# Nanobody substitutions against a Spirochaetota DUF1320 domain protein

The target is a DUF1320 domain-containing protein from Spirochaetota.

Target sequence: MYCQINDLFNQMDSESLKRYAGEAEDTGDEYIGRVESAISKASAEIDGYLLVKYAVPLSVSEKIYPMVVKIAVDFALFNVVSRRGFGKEANEQIIFERYKNGIEYLKKISGFSEQGKNSASSGGLPLIKSPEKMFNDWRGF

Starting nanobody, numbered sequentially along the chain: QVQLVETGGGLVQPGGSLRLSCTASGFTFSYSFMTWYRQAPGKQRELVAVISPSEDFTNYTDSVRGRFTISRDNTKNMVYLQMNSLKPEDTAVYYCNVYNSGSWGQGTQVTVSS

Every structure and effect described here is computed, and none comes from a binding measurement.

## Mutant 1

The nanobody takes Tyr31 to Phe and Phe33 to Asn in CDR1, with Ser54 to Leu and Asp56 to Gly in CDR2. Tyr31 rests on target Phe141, and Phe33 covers target Glu45, Gly48 and Tyr49. Ser54 has no stable partner, while Asp56 grazes target Lys107 and Phe112.

The set is expected to reduce affinity sharply, so the starting design remains the current lead. No reliable binding mode emerges. Polar asparagine may be a poor cover for the helix surface, but its effect is not isolated.

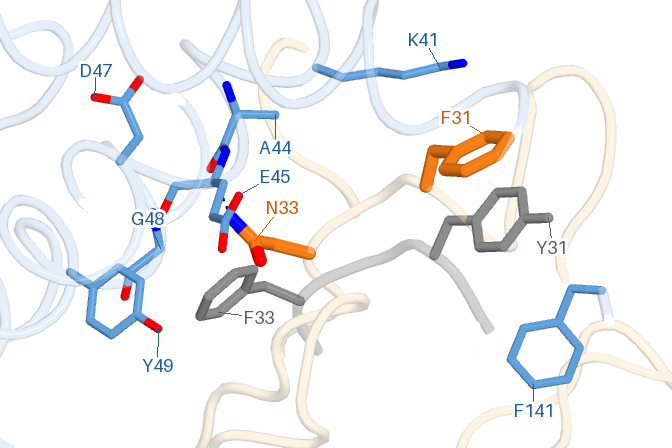
Phe33 to Asn and Tyr31 to Phe near target Glu45, Gly48, Tyr49 and Phe141, with old side chains gray, new ones orange and target residues blue. Only one of the repeated predictions is pictured each time, with dashes for its possible hydrogen bonds; the text follows the consensus of the predictions, so the two can differ.

## Mutant 2

This mutant combines Ser30 to Tyr, Phe33 to Leu, Ser54 to Asp and Asp56 to Tyr. Neither serine has a steady contact, Phe33 lies on the target helix around Gly48, and Asp56 is at the edge of the interface.

These substitutions are expected to hurt badly and are dropped. The model cannot place the nanobody with confidence, leaving no contacts to explain the loss.

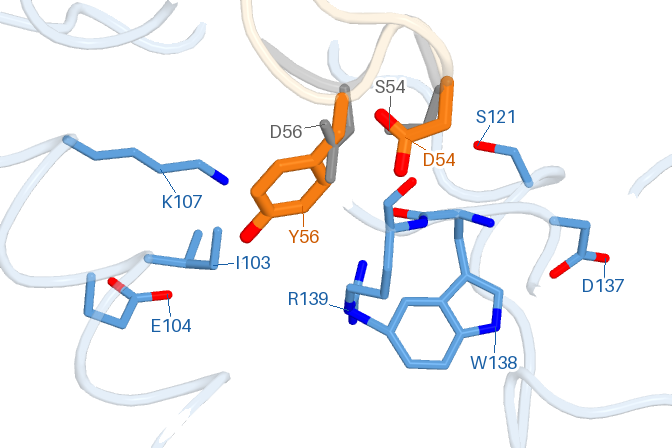
Asp56 to Tyr and Ser54 to Asp, overlaid on the earlier pose, near target Lys107, Asp137 and Arg139.

## Mutant 3

Thr35 to Met in CDR1 joins Asp56 to Gln and Phe57 to Trp in CDR2. Thr35 touches target Leu51, Asp56 makes only glancing contact, and Phe57 sits among target Tyr49, Lys107, Ser110 and Phe112.

Affinity is expected to fall steeply, and the current lead stands. The complex is too uncertain to read. Enlarging two side chains that already touch the target could crowd this arrangement.

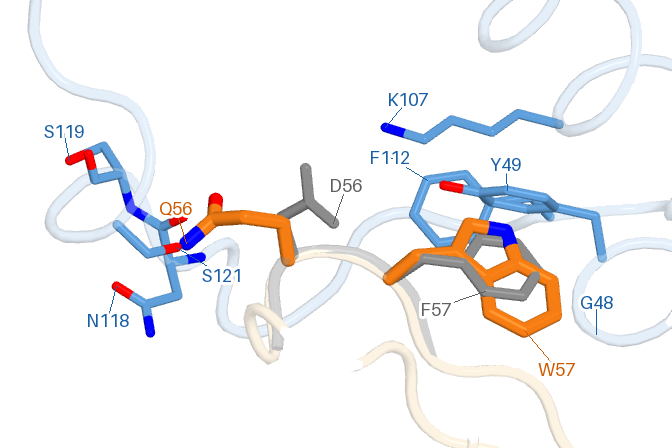
Phe57 to Trp and Asp56 to Gln, overlaid on the earlier pose, near target Tyr49, Lys107 and Phe112.

## Mutant 4

The substitutions are Ser54 to Lys in CDR2 and Tyr99 to Ile in CDR3. Ser54 has no regular partner. The nanobody's Tyr99 contacts target Ala44, Asp47 and Val56, with a hydrogen bond to Asp47.

The pair is expected to enhance affinity and becomes the current lead. Lys54 forms a salt bridge with target Asp137. Ile99 gives up the hydrogen bond and Val56, keeps Ala44 and Asp47, and adds Gly48 and Leu51. The new charge pair, a closer nonpolar fit along the helix, or both could account for the gain.

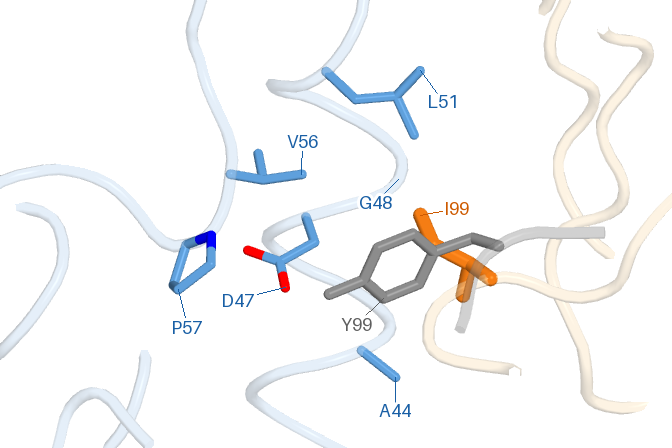
Tyr99 to Ile beside target Ala44, Asp47, Gly48 and Leu51.

## Mutant 5

Phe33 to Leu and Asp56 to Tyr come with Asn100 to Phe in CDR3. In the current lead, Phe33 still covers the helix around target Gly48, Asp56 forms a salt bridge with target Lys107, and Asn100 touches target Ala44.

A large reduction in affinity is expected, and nothing is kept. No dependable pose is found. Removing the acid that pairs with Lys107, without supplying another, is one possible cause.

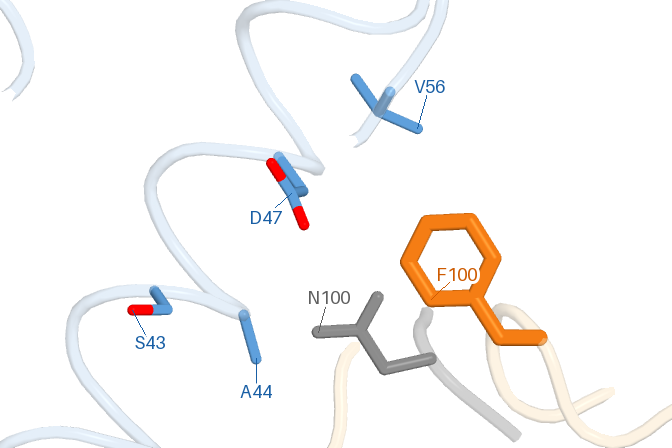
Asn100 to Phe near target Ser43, Ala44 and Asp47.

## Mutant 6

Here the nanobody carries Phe33 to Tyr, Lys54 to Tyr, Asp56 to Glu and Asn100 to Thr. Phe33 and Asn100 touch the target helix bearing Ala44 and Gly48, while Lys54 and Asp56 pair with target Asp137 and Lys107, respectively.

This is expected to hurt severely, leaving the current lead unchanged. The binding mode is unresolved. Tyrosine cannot replace the charge of Lys54, though the other substitutions may matter as much.

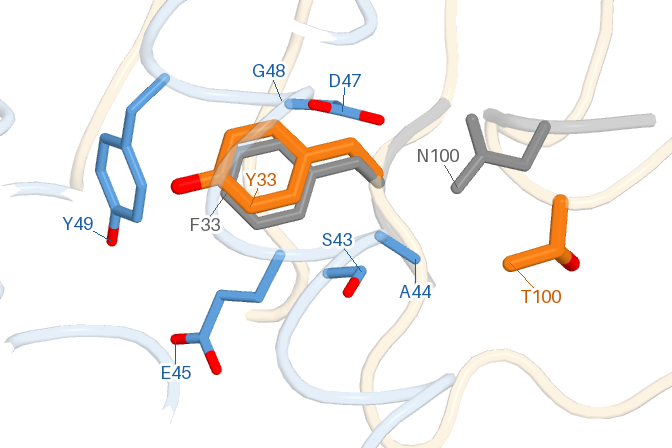
Phe33 to Tyr and Asn100 to Thr, overlaid on the earlier pose, near target Ala44, Glu45, Asp47 and Tyr49.

## Mutant 7

Lys54 to Val, Phe57 to Leu and Ile99 to Val each shrink a side chain. Lys54 pairs with target Asp137, Phe57 contacts target Tyr49, Lys107, Ser110 and Phe112, and Ile99 lines the helix from target Ala44 to Leu51.

The mutant is expected to reduce affinity greatly and is set aside. The nanobody shifts, Val54 finds no partner, and Leu57 keeps only Phe112. Its Asp56 also loses the salt bridge to target Lys107, and new contacts from Glu55 to target Lys129 and Asn59 to target Phe112 apparently do not compensate. Val99 keeps the isoleucine's partners, so the damage probably lies in CDR2.

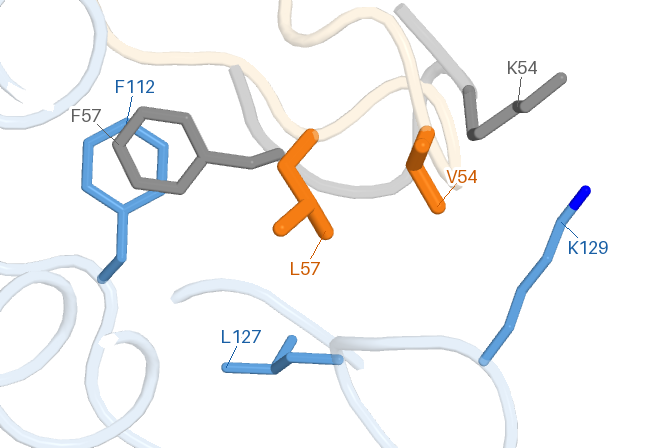
Phe57 to Leu and Lys54 to Val, with the old nanobody overlaid on the new pose, near target Phe112, Leu127 and Lys129.

## Mutant 8

CDR1 receives Tyr31 to Phe and Phe33 to Pro. Tyr31 has no steady contact in the current lead, whereas Phe33 lies across target Glu45, Gly48 and Tyr49.

The two are expected to hurt substantially and are not adopted. No trustworthy complex results. Proline is smaller and restricts the backbone, so it may fail to replace the ring's contacts in this setting.

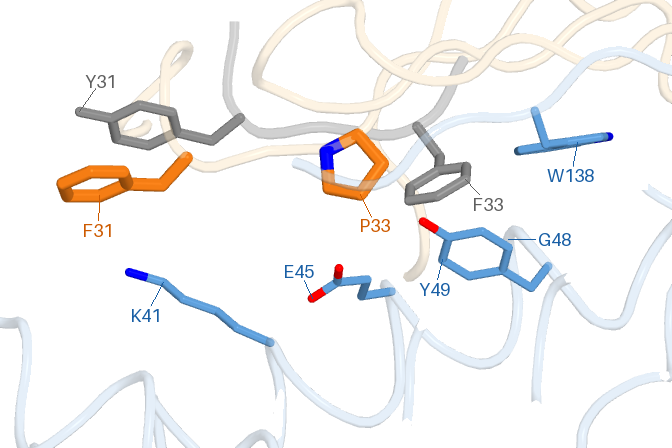
Phe33 to Pro and Tyr31 to Phe near target Lys41, Glu45, Gly48 and Trp138.

## Mutant 9

Consecutive CDR2 residues change: Glu55 to Asp, Asp56 to Tyr, Phe57 to Trp and Thr58 to Ala. Glu55 has no stable partner, Asp56 pairs with target Lys107, Phe57 sits among target Tyr49, Lys107, Ser110 and Phe112, and Thr58 just brushes Phe112.

The combination is expected to help, and it takes over as the current lead. The pose shifts, and Asp55 now supplies the salt bridge to Lys107. Tyr56 lies against target Asn118. Trp57 keeps Tyr49, Lys107 and Ser110 and trades Phe112 for a hydrogen bond to target Ser113. The backbones of Tyr56 and Ala58 hydrogen-bond to those of target Gly116 and Glu114, respectively, much as neighboring strands do.

Tyr56 and Trp57 each appeared in earlier mutants predicted to be much weaker. They may depend on their new neighbors, such as the relocated acid, although those mutants also had other substitutions.

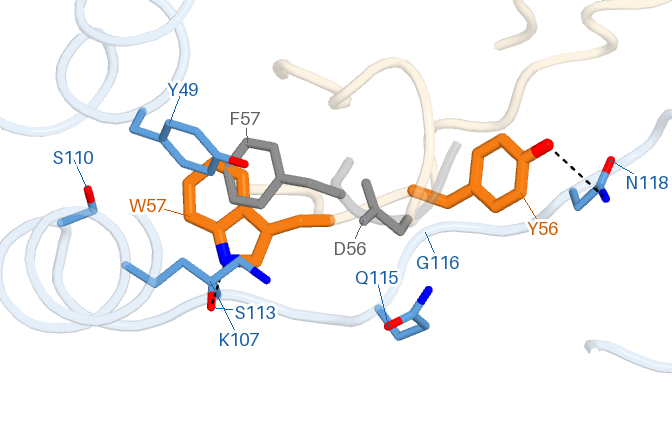
Phe57 to Trp and Asp56 to Tyr among target Tyr49, Lys107, Ser113, Gly116 and Asn118.

## Mutant 10

This mutant has Tyr31 to Trp, Ser52 to Asp and Tyr56 to His. Tyr31 skims target Arg139 and Gly140, and Ser52 lightly touches target Tyr49. Tyr56 contacts target Asn118 and bonds to the Gly116 backbone.

It is expected to reduce affinity, so the current lead holds. Trp31 settles against Arg139 and Gly140, and Asp52 remains marginal. The pose moves, with His56 leaving its predecessor's partners for target Lys129. Nanobody Asp55 loses target Lys107, and Trp57 loses target Ser110. The disturbance to CDR2 seems to outweigh the added CDR1 contact.

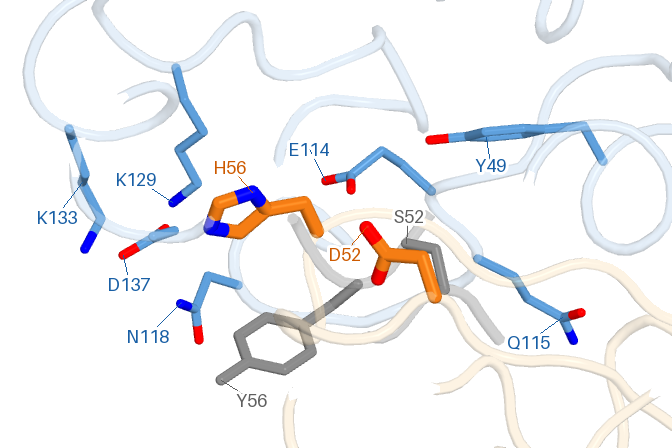
Tyr56 to His and Ser52 to Asp near target Tyr49, Asn118 and Lys129.

## Mutant 11

Phe33 to Met accompanies Lys54 to Glu, Tyr56 to His and Trp57 to Leu. Phe33 covers target Glu45, Gly48 and Tyr49, and Lys54 now only grazes target residues 137 to 139. Tyr56 holds target Gly116 and Asn118, while Trp57 spans target Tyr49, Lys107, Ser110 and Ser113.

Expected affinity drops heavily, and the mutant is discarded. In a shifted pose, Glu54 and His56 have no steady partners. Leu57 touches target Lys107, Ser113 and Glu114 but loses Tyr49, Ser110 and the hydrogen bond. Met33 trades Glu45 for target Phe112, which nanobody Val50 and Asn59 also reach. Removing both CDR2 aromatics probably costs more than these contacts return.

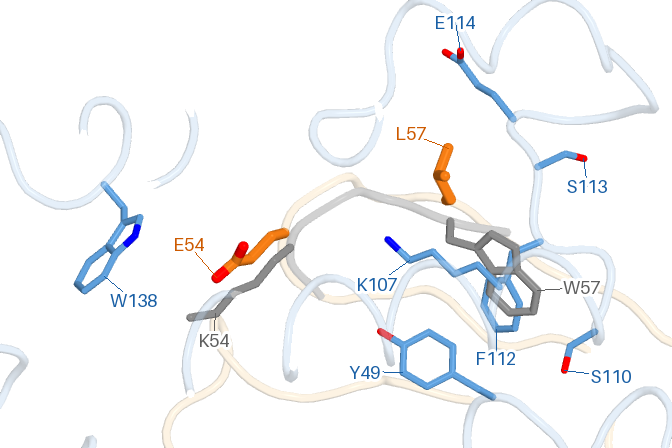
Trp57 to Leu and Lys54 to Glu near target Tyr49, Lys107, Ser113 and Trp138.

## Mutant 12

The substitutions are Phe33 to Tyr, Lys54 to Arg, Ala58 to Gly and Ile99 to Leu. Phe33 lies around target Gly48, Lys54 is peripheral, Ala58 bonds to the target Glu114 backbone, and Ile99 now touches target Asp47.

Together they are expected to hurt greatly, and none is carried forward. Tyr33 exchanges target Tyr49 for Ala44, Leu99 adds target Leu51, and Arg54 makes only faint contacts. Gly58 loses the backbone bond. As the pose shifts, nanobody Asp55 loses its salt bridge, and Trp57 leaves target Lys107 and Ser110 for Gly48 and Phe112. Glycine's flexibility may loosen the backbone pairing, though it is not tested alone.

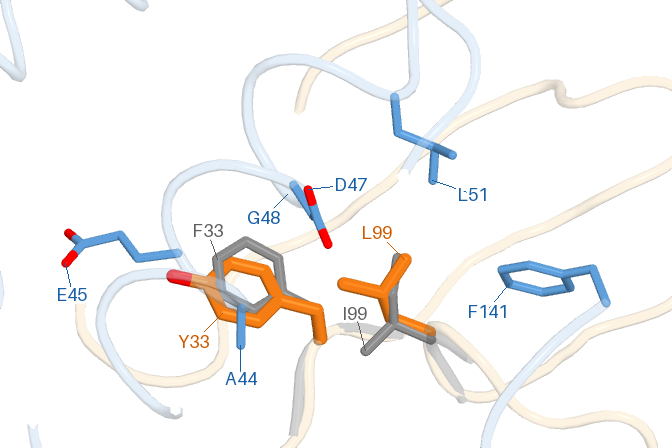
Ile99 to Leu and Phe33 to Tyr, with the old nanobody overlaid on the new pose, near target Ala44, Asp47, Gly48 and Leu51.

## Mutant 13

Phe33 to Ala, Tyr56 to Gly and Trp57 to Phe alter the aromatics that touch, respectively, the target helix at Gly48, the loop at Asn118 and the site between Tyr49 and Ser113.

The expected effect is a major reduction in affinity, so the current lead stays. No convincing pose is obtained. Lost contact surface is a plausible cause, and phenylalanine also lacks tryptophan's ring NH for hydrogen bonding.

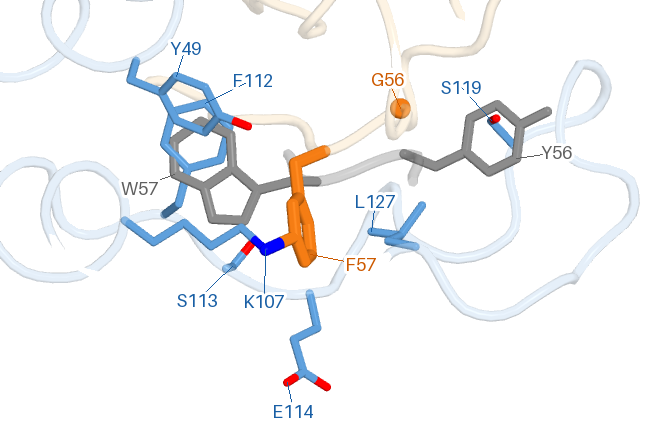
Trp57 to Phe and Tyr56 to Gly near target Tyr49, Lys107, Phe112 and Ser113.

## Mutant 14

The nanobody takes Phe33 to Arg, Lys54 to Ile, Ala58 to His and Asn100 to Val. Phe33 covers the helix at target Gly48, and Lys54 skirts target Trp138. Ala58 pairs with the target Glu114 backbone, and Asn100 hydrogen-bonds to target Asp47.

These are expected to hurt considerably and are left behind. The placement is too uncertain to show why, although valine cannot make a side-chain hydrogen bond and arginine may be hard to bury against the helix.

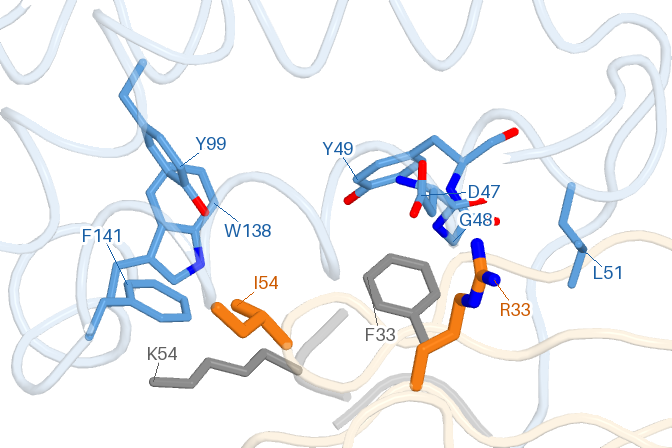
Phe33 to Arg and Lys54 to Ile, overlaid on the earlier pose, near target Gly48, Tyr49 and Trp138.

## Mutant 15

CDR2 receives Ser52 to Tyr, Asp55 to Asn and Tyr56 to Phe. Ser52 brushes target Tyr49, Asp55 pairs with target Lys107, and Tyr56 engages target Gly116 and Asn118.

The mutant is expected to reduce affinity markedly, and the current lead is retained. No well-defined complex appears. Neutralizing Asp55 rules out its salt bridge, and a large ring at position 52 may crowd Tyr49.

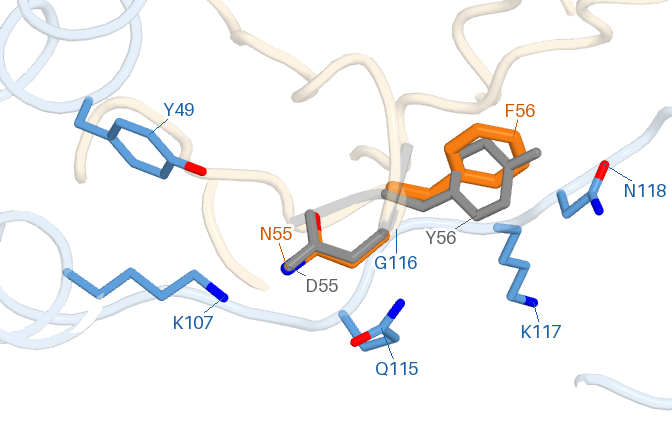
Tyr56 to Phe and Asp55 to Asn, overlaid on the earlier pose, near target Lys107, Gly116 and Asn118.

## Mutant 16

Tyr31 to Phe and Phe33 to Pro are combined with Ser52 to Thr. Tyr31 skims target Arg139 and Gly140, Phe33 covers target Glu45, Gly48 and Tyr49, and Ser52 only just reaches Tyr49.

This set is expected to enhance affinity and becomes the current lead. Phe31 nestles among target Lys41, Trp138 and Phe141. Pro33 sits on target Ala44, Glu45 and Gly48, while Thr52 takes up the contact with Tyr49. Nanobody Val50 gains target Gly48 and Leu51, and Lys54 reaches target Glu45.

The same CDR1 pair was expected to hurt badly in mutant 8. Threonine's extra methyl may fill space vacated by Phe33, but CDR2 residues 55 to 58 also differ, so Thr52 cannot take sole credit.

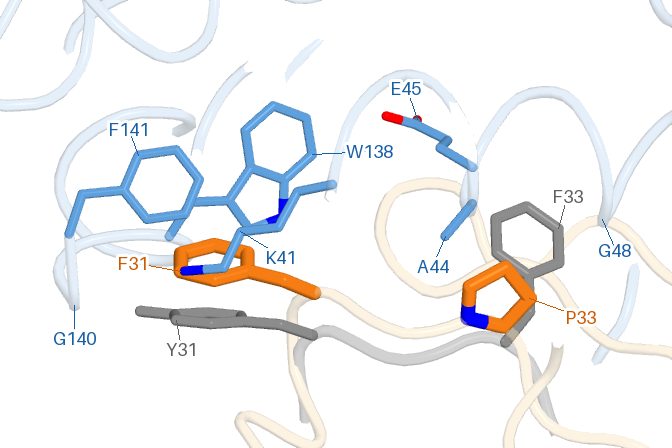
Phe33 to Pro and Tyr31 to Phe against target Lys41, Ala44, Glu45, Trp138 and Phe141.

## What the predictions favor

The best design is mutant 16, which also carries the substitutions of mutants 4 and 9. It has a confidently modelled interface and is expected to bind far better than the starting nanobody.

Final sequence: QVQLVETGGGLVQPGGSLRLSCTASGFTFSFSPMTWYRQAPGKQRELVAVITPKDYWANYTDSVRGRFTISRDNTKNMVYLQMNSLKPEDTAVYYCNVINSGSWGQGTQVTVSS

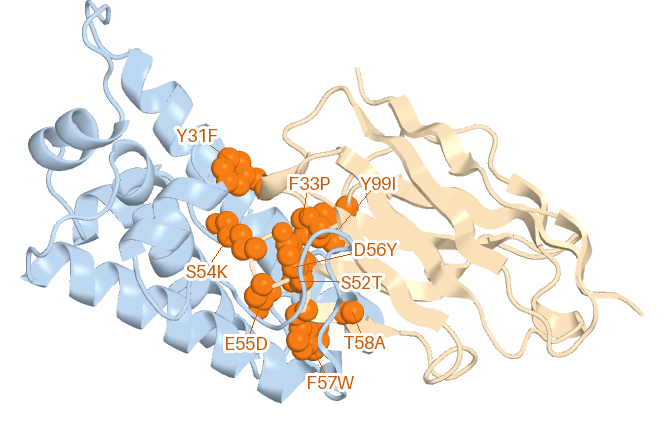
The final complex, with the target pale blue, the nanobody pale orange and side chains that differ from the start as orange spheres.

Along the target helix from Ala44 to Val52, the predictions favor compact, mostly nonpolar side chains: nanobody Pro33, Leu47, Val50, Thr52 and Ile99. Beside them, aromatic Phe31 meets target Trp138 and Phe141.

CDR2 carries much of the polar binding. The models favor a positive residue at 54, where lysine ends up paired with target Glu45 and hydrogen-bonded to Asn79, and an acid at 55 for target Lys107. They favor tyrosine at 56 against target Asn118 and tryptophan at 57 between target Tyr49 and Ser113. The backbone at 56 and 58 pairs with target Gly116 and Glu114, and Asn59 bonds to the target Ser110 backbone. The nanobody framework extends this surface, with Arg65 on target Phe112, Ser71 and Arg72 at target Lys117, and Asp73 and Tyr80 at target Ser119.

The predictions disfavor leaving target Lys107 without an acidic partner, placing leucine at nanobody position 57, or disturbing the backbone pairing with histidine at 56 or glycine at 58. Every mutant changes several residues, so these preferences describe combinations. Pro33 in particular is favored only alongside the remodelled CDR2.